Point mutations in a nanobody against an MmcB family DNA repair protein

The target is an MmcB family DNA repair protein from Pseudomonadota.

Target sequence: MTAMPLSRPDITALLARGVTRMLSEHGLAPILEVPLANGRRADVMAITASGEIWIVETKSCEADYSCDAKWPEYVEFCDRFFFGVTEEFPRELIPEDAGLIVADGFGGAILRESPLRPLVGARRKAVTLLFARLAALRLTQL

Starting nanobody, numbered sequentially like the target: QVQLQESGGGLVQAGGSLRLSCAASGSISSIKRGGWYRQAPGKQREFVAISMRKTIYYAGSVKGRFTISRDNAKNTVYLQMNSLEPEDTAVYYCNVGIDYERYWGQGTQVTVSA

In silico complex, binder last:
Amino acid sequence: MTAMPLSRPDITALLARGVTRMLSEHGLAPILEVPLANGRRADVMAITASGEIWIVETKSCEADYSCDAKWPEYVEFCDRFFFGVTEEFPRELIPEDAGLIVADGFGGAILRESPLRPLVGARRKAVTLLFARLAALRLTQL
Amino acid sequence: QVQLQESGGGLVQAGGSLRLSCAASGSISSIKRGGWYRQAPGKQREFVAISMRKTIYYAGSVKGRFTISRDNAKNTVYLQMNSLEPEDTAVYYCNVGIDYERYWGQGTQVTVSA
């Protein structure tokens, strides 16, 4: 650990990096910063080989969680929803009906699986197309 | 190329103990993160014990009974399982991080009879 504590933006970037590495290690394909149809922006969205959609919202400190009272609005756009937290984050603040990932800048682990709330019908199609199109467009940017 | 050898599973009566081992070979780098997961029939895979860089995490159902440890000289991760209960019956998988790669073991069966 350095002689000075990391700033919040540095910690947030490392947390997102660790979450995406952990998801990739578990066979998911993640992308960052996904705008959703309800006006929210998912920190991390990932898709499994079988087409399950996961959303992970990262929280690096207690203030981040207390400011995000609308986490159920993300559940409408995924099959599984997780909070991704640093090792220092007070885990008791995370709702028991959400999944829980702990991460640092090198990777992470799932501490609690999310309940499965399957996307149905047109919403599954819309979210899958959103993911695919956003990922494809970002890959082709110069 | 890294290979994992899991050992130490088997059949044990409730109240007994087992020690699982997960030895990595084929790498000069040591294990940096280690973990144990389990999957019972008809259930999702769940974490049992995870050794992050600073913190060790245990599933609530095993806290106080199971202990994860690591021997870097032998490149091995251990799970000491005490006071075993029938609900601990599952296939146990090790997952280790070496450099920036993660590796899964093939799984070892643990069966706890009443």

All structures and binding outcomes here are computed predictions, and none has been tested by experiment.

1. K54S, in CDR2 of the nanobody, scores about level with the parent, meaning the best design so far, here the starting sequence. A long, positively charged side chain gives way to a small hydroxyl group. Neither version can be placed reliably on the target, so no contacts can be compared, and the mutation is set aside.

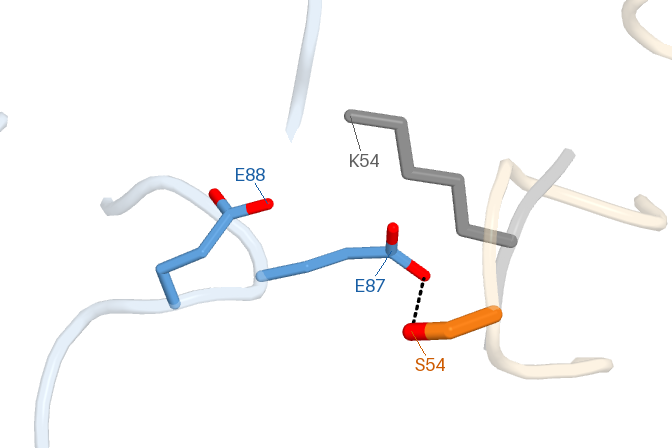
K54S near target Glu87 and Glu88, with the old side chain in gray, the new one in orange and target residues in blue. Each close-up shows one of several predicted models, with close polar atoms joined by dashes; only those that persist from model to model count as bonds in the text.

2. With K54R, predicted affinity hardly moves. Arginine keeps the positive charge while offering more hydrogen-bond donors, but the binding mode is still unresolved. The nanobody keeps Lys54.

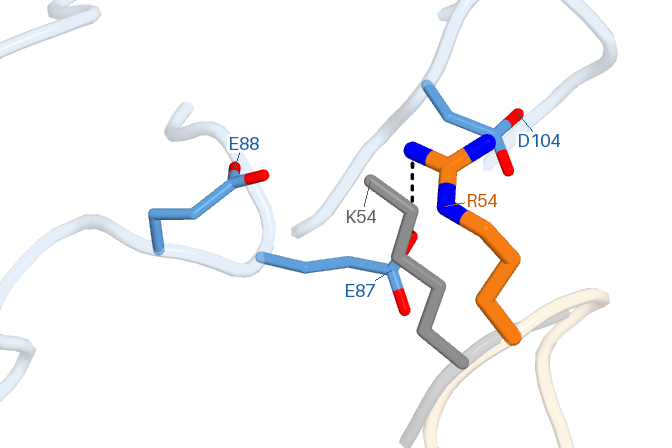
K54R, shown with target Glu87, Glu88 and Asp104.

3. I50M, also in CDR2, makes no appreciable difference to the prediction. Replacing branched isoleucine with the longer, more flexible methionine does not settle the nanobody on the target, and the parent stands.

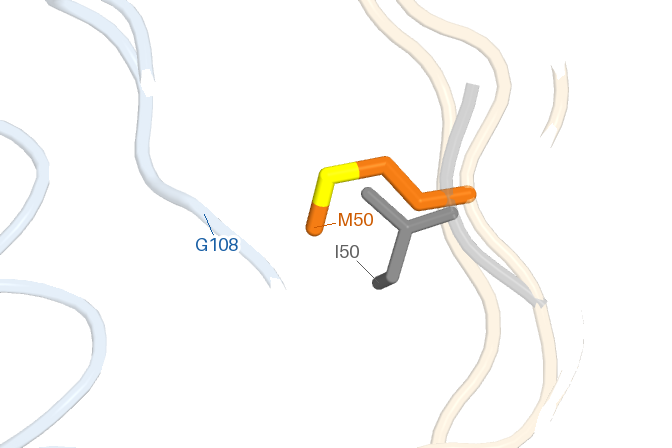
I50M near target Gly108, with the old binder superposed on the new pose.

4. The CDR1 mutation R33D scores on a par with the parent. Although it reverses the charge, the position of the nanobody is as uncertain with aspartate as with arginine. It is not retained.

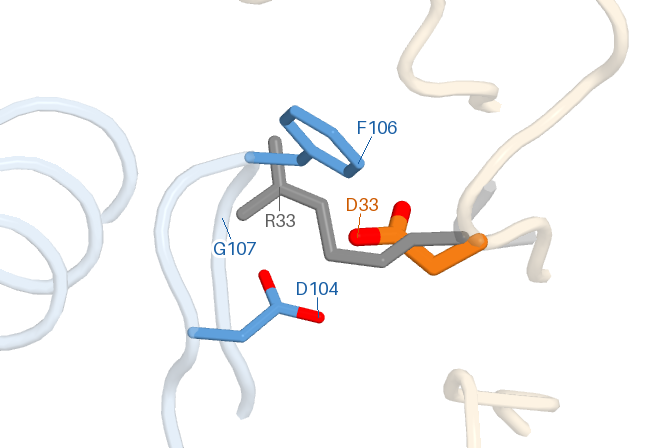
R33D near target Asp104, Phe106 and Gly107, with the old binder superposed on the new pose.

5. Predicted affinity falls with M52H. A flexible, nonpolar CDR2 side chain becomes a rigid, polar ring, but with no dependable model of either complex, the loss cannot be traced to a contact. Met52 stays.

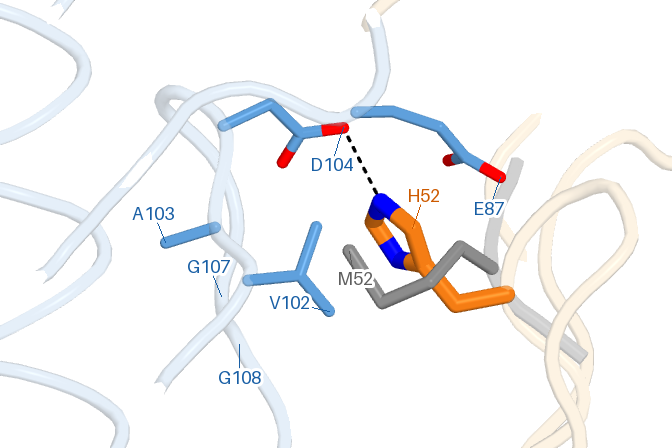
M52H, shown with target Glu87, Val102, Ala103, Asp104, Gly107 and Gly108.

6. K32R leaves the prediction essentially unchanged. This conservative exchange in CDR1 preserves both the positive charge and the uncertainty about where the nanobody sits, so the starting sequence remains the parent.

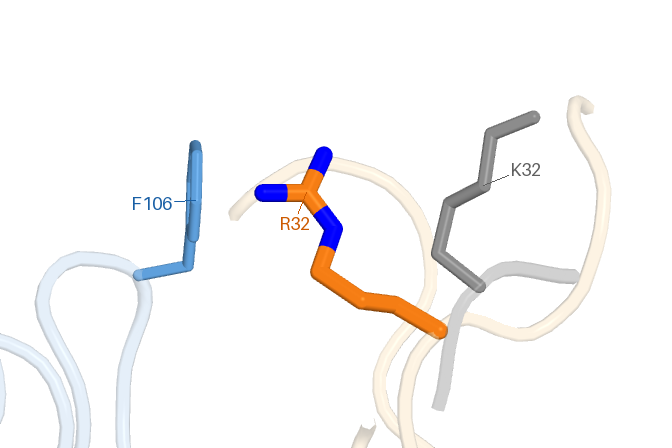
K32R beside target Phe106.

7. R33H scores above the parent and replaces it. Where Arg33 gave no reliable binding mode, the nanobody now has a defined one, with His33 hydrogen-bonding to target Asp104 and resting against target Phe106 and Gly107. A compact ring plausibly suits this spot because it can serve a carboxylate while lying close to an aromatic side chain and the exposed backbone of a glycine. Neither arginine nor aspartate offers that combination of shape and polarity.

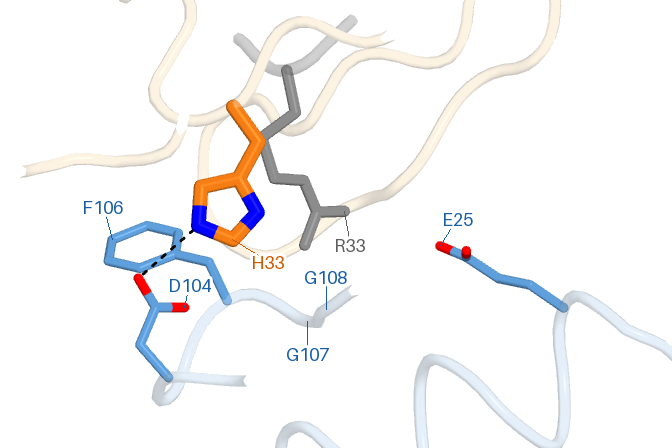
R33H, shown with target Glu25, Asp104, Phe106, Gly107 and Gly108.

8. Y100R, in CDR3, scores about the same as the parent. Tyr100 lies against target Arg21, Gly105 and Phe106, whereas Arg100 gives up that packing and brings its positive charge close to target Arg17 and Arg21. Both changes look unfavorable, so the contacts do not explain the even result. Tyrosine is kept.

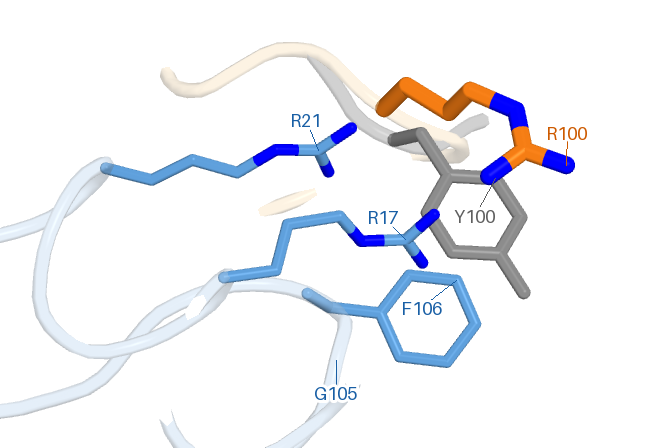
Y100R, shown with target Arg17, Arg21, Gly105 and Phe106.

9. Made again with His33 present, K32R has no clear effect on predicted affinity. Lysine and arginine both lean on target Phe106, which either long side chain can reach. Elsewhere, the nanobody's Phe47, Arg53 and Lys54 lose their packing with target Ile110, Phe106 and Glu87, respectively, at no evident cost. The parent is unchanged.

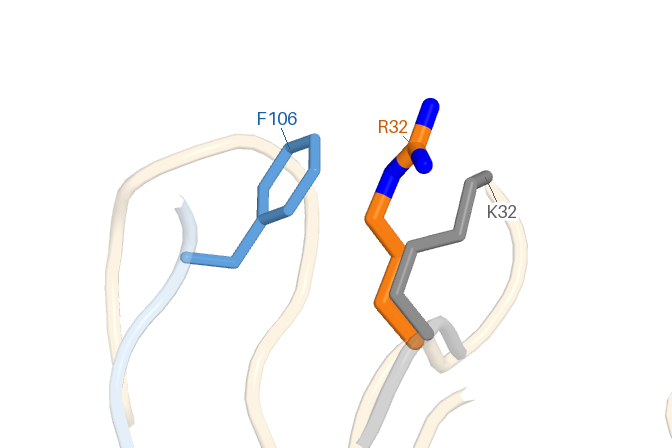
K32R in the His33 background, beside target Phe106.

10. M52N scores far below the parent and is discarded. Met52 fits against target Glu87 and the strand residues Val102, Ala103 and Asp104, but with asparagine the nanobody can no longer be positioned with confidence. The short, polar amide probably cannot replace the nonpolar surface that methionine spreads along this strand.

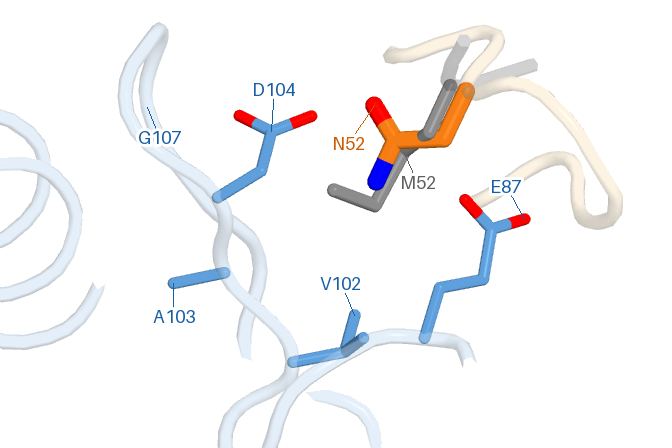
M52N, shown with target Glu87, Val102, Ala103, Asp104 and Gly107.

11. Predicted affinity also falls sharply with M52Y. The defined binding mode again disappears, and with it the contacts that Met52 makes along the target strand. Since histidine, asparagine and tyrosine all fare worse, added bulk is evidently no remedy. The site seems to need a slender, nonpolar chain that can bend to fit, and Met52 is retained.

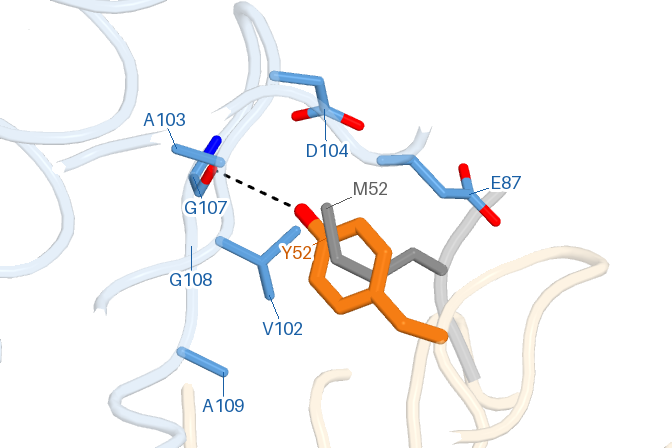
M52Y, shown with target Glu87, Val102, Ala103, Asp104, Gly107, Gly108 and Ala109.

12. Y57N, in CDR2, scores far above the parent and is carried forward. Tyr57 touches target Glu87, Arg91, Val102 and Leu111. Of these, Asn57 keeps only Leu111, but it adds a hydrogen bond to the backbone of target Ile110, and the nanobody shifts on the target. Its framework residue Tyr37 now contacts and hydrogen-bonds to target Glu25, while its Phe47 moves from target Ile110 and Leu111 to His26, and its Ile50 leaves target Ala109. A small amide is well suited to pairing with strand backbone, and removing the large ring may let the framework reach the helix bearing Glu25 and His26. The gain may therefore owe as much to the repositioning as to the new bond.

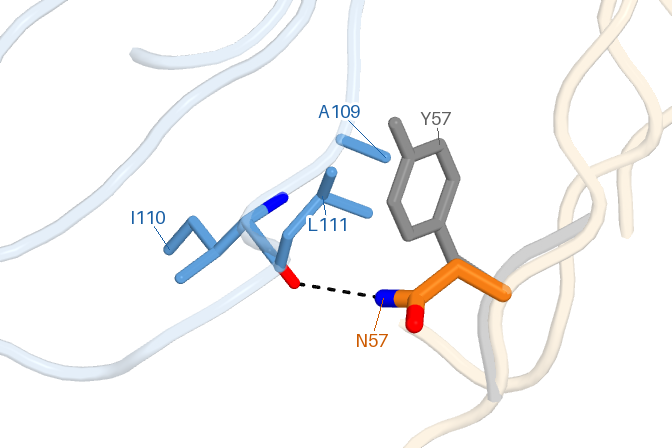
Y57N near target Ala109, Ile110 and Leu111, with the old binder superposed on the new pose.

13. N95Y, at the base of CDR3, raises predicted affinity and gives the next parent. Asn95 only grazes target Glu25, and Tyr95 makes similarly faint contact with target Phe106 and Gly107. The larger changes lie elsewhere in the nanobody: Arg45 gains a salt bridge to target Glu25, Tyr37 meets target His26, and Phe47 reaches target Ala109. In exchange, its Tyr37 loses the hydrogen bond to Glu25, and its Met52 and Thr55 part from target Gly108 and Val102, respectively. The benefit is probably indirect, with the larger side chain adjusting how the framework sits.

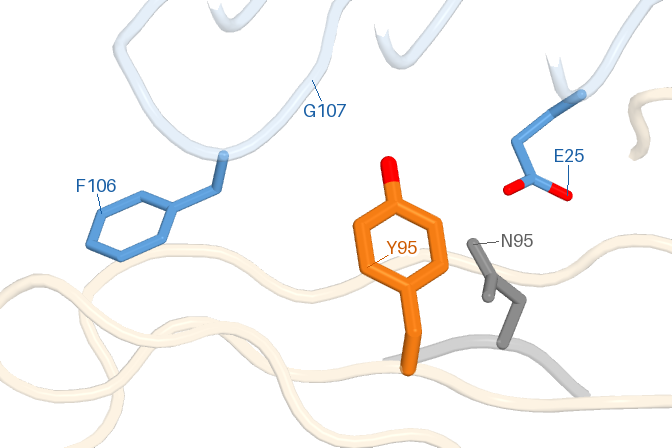
N95Y, shown with target Glu25, Phe106 and Gly107.

14. With I50V, predicted affinity holds steady. In this parent, Ile50 covers target Gly108 and Ala109, while valine, one carbon shorter, just brushes Ala109. That packing apparently contributes little, but trimming it brings no advantage, and Ile50 remains.

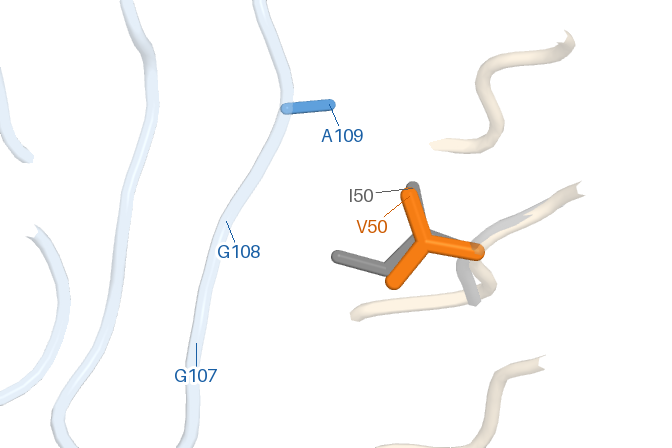
I50V, shown with target Gly107, Gly108 and Ala109.

15. R53H, in CDR2, scores neither above nor below the parent to any clear degree. Histidine gives up the salt bridge from Arg53 to target Glu88, while the backbone hydrogen bond from this position to target Glu87 persists. The charge pair thus seems dispensable, perhaps because water competes for it on the target loop. The mutation is not adopted.

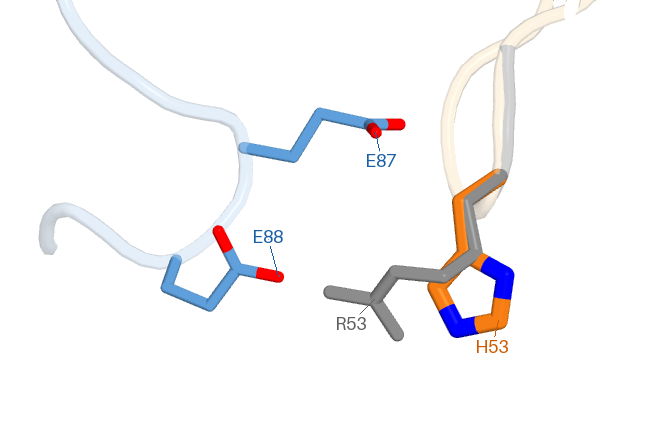
R53H beside target Glu87 and Glu88.

16. H33R, which restores the starting CDR1 residue, causes a steep fall in predicted affinity. Arg33 forms a salt bridge with target Asp104 and still touches Phe106, but it lacks the close fit of histidine against Asp104 and Gly107. The nanobody's Phe47 and Ile50 both lose target Ala109, although its Arg102 gains contact with target Phe106. The longer side chain likely disturbs the seating on this strand by more than a charge pair can repay. His33 is kept.

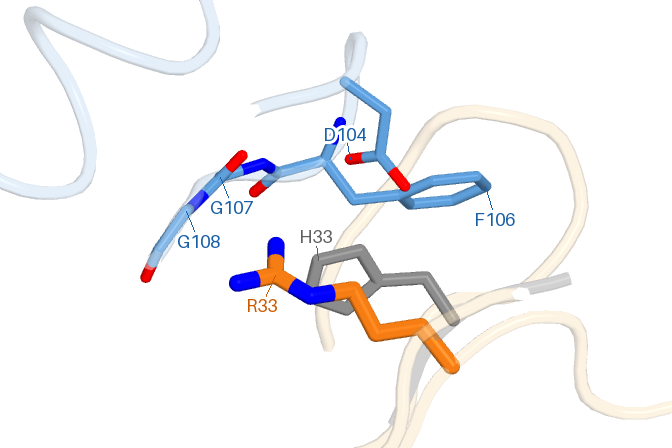
H33R, shown with target Asp104, Phe106, Gly107 and Gly108.

17. Y100F is about even with the parent in predicted affinity. In the present binding mode, Tyr100 rests on target Leu6 and Leu14, and its backbone hydrogen-bonds to target Arg17. Phenylalanine, lacking the hydroxyl, keeps the backbone bond but loses both leucine contacts, and the nanobody's Lys32 comes away from target Phe106. As with Y100R, the side chain appears to matter little, and Tyr100 stays.

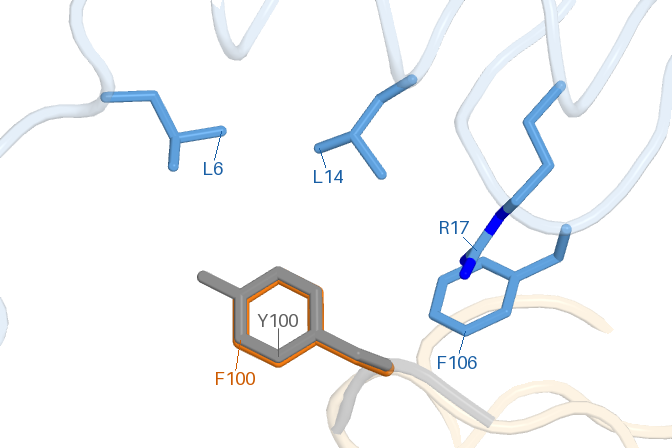
Y100F, shown with target Leu6, Leu14, Arg17 and Phe106.

The best design overall is the mutant from paragraph 13, which combines R33H, Y57N and N95Y. It scores far above the starting nanobody and has a confidently predicted interface.

Final sequence: QVQLQESGGGLVQAGGSLRLSCAASGSISSIKHGGWYRQAPGKQREFVAISMRKTINYAGSVKGRFTISRDNAKNTVYLQMNSLEPEDTAVYYCYVGIDYERYWGQGTQVTVSA

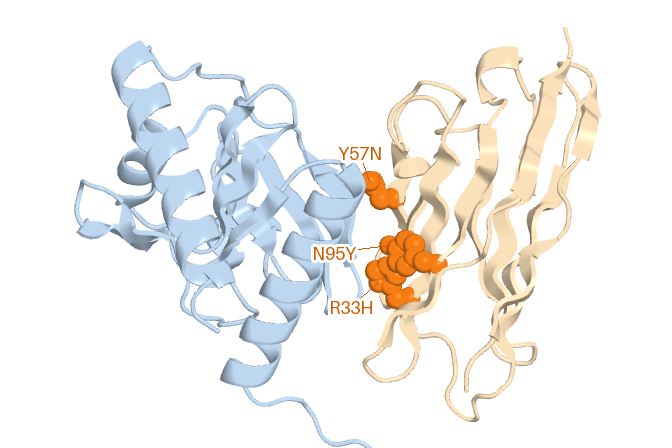
The final complex, with the target in pale blue, the binder in pale orange and the side chains that differ from the start as orange spheres.

The predictions favor a binder that fits closely against the target strands running from Val102 to Leu111, and three nanobody positions stand out. Position 33 does best with histidine, which bonds to target Asp104 while lying against Phe106 and Gly107. Position 52 calls for the flexible, nonpolar methionine across target Val102, Ala103 and Asp104. At position 57, a small amide that reaches the backbone of target Ile110 is much preferred to tyrosine. Position 95 also helps, with tyrosine favored over asparagine, probably through its effect on neighboring contacts.

Two flanking regions complete the modelled interface. On one side, the backbone of nanobody residues 53 to 55 hydrogen-bonds to target Glu87, and Thr55 also bonds to target Arg91. On the other, the nanobody's Tyr37, Phe47 and Trp104 lie against the target helix at Glu25 and His26, its Gln44 bonds to the His26 backbone, and its Arg45 and Arg102 form salt bridges with Glu25. These last six residues were never varied, so their individual importance is unknown. Nanobody positions 32, 50, 53, 54 and 100 tolerate the substitutions tried without gaining from them, although position 54 was tested only before a binding mode emerged.

The predictions argue against arginine or aspartate at position 33, a ring or short polar side chain at position 52, and a bulky tyrosine at position 57. Around target Asp104 in particular, they favor a close fit over a salt bridge.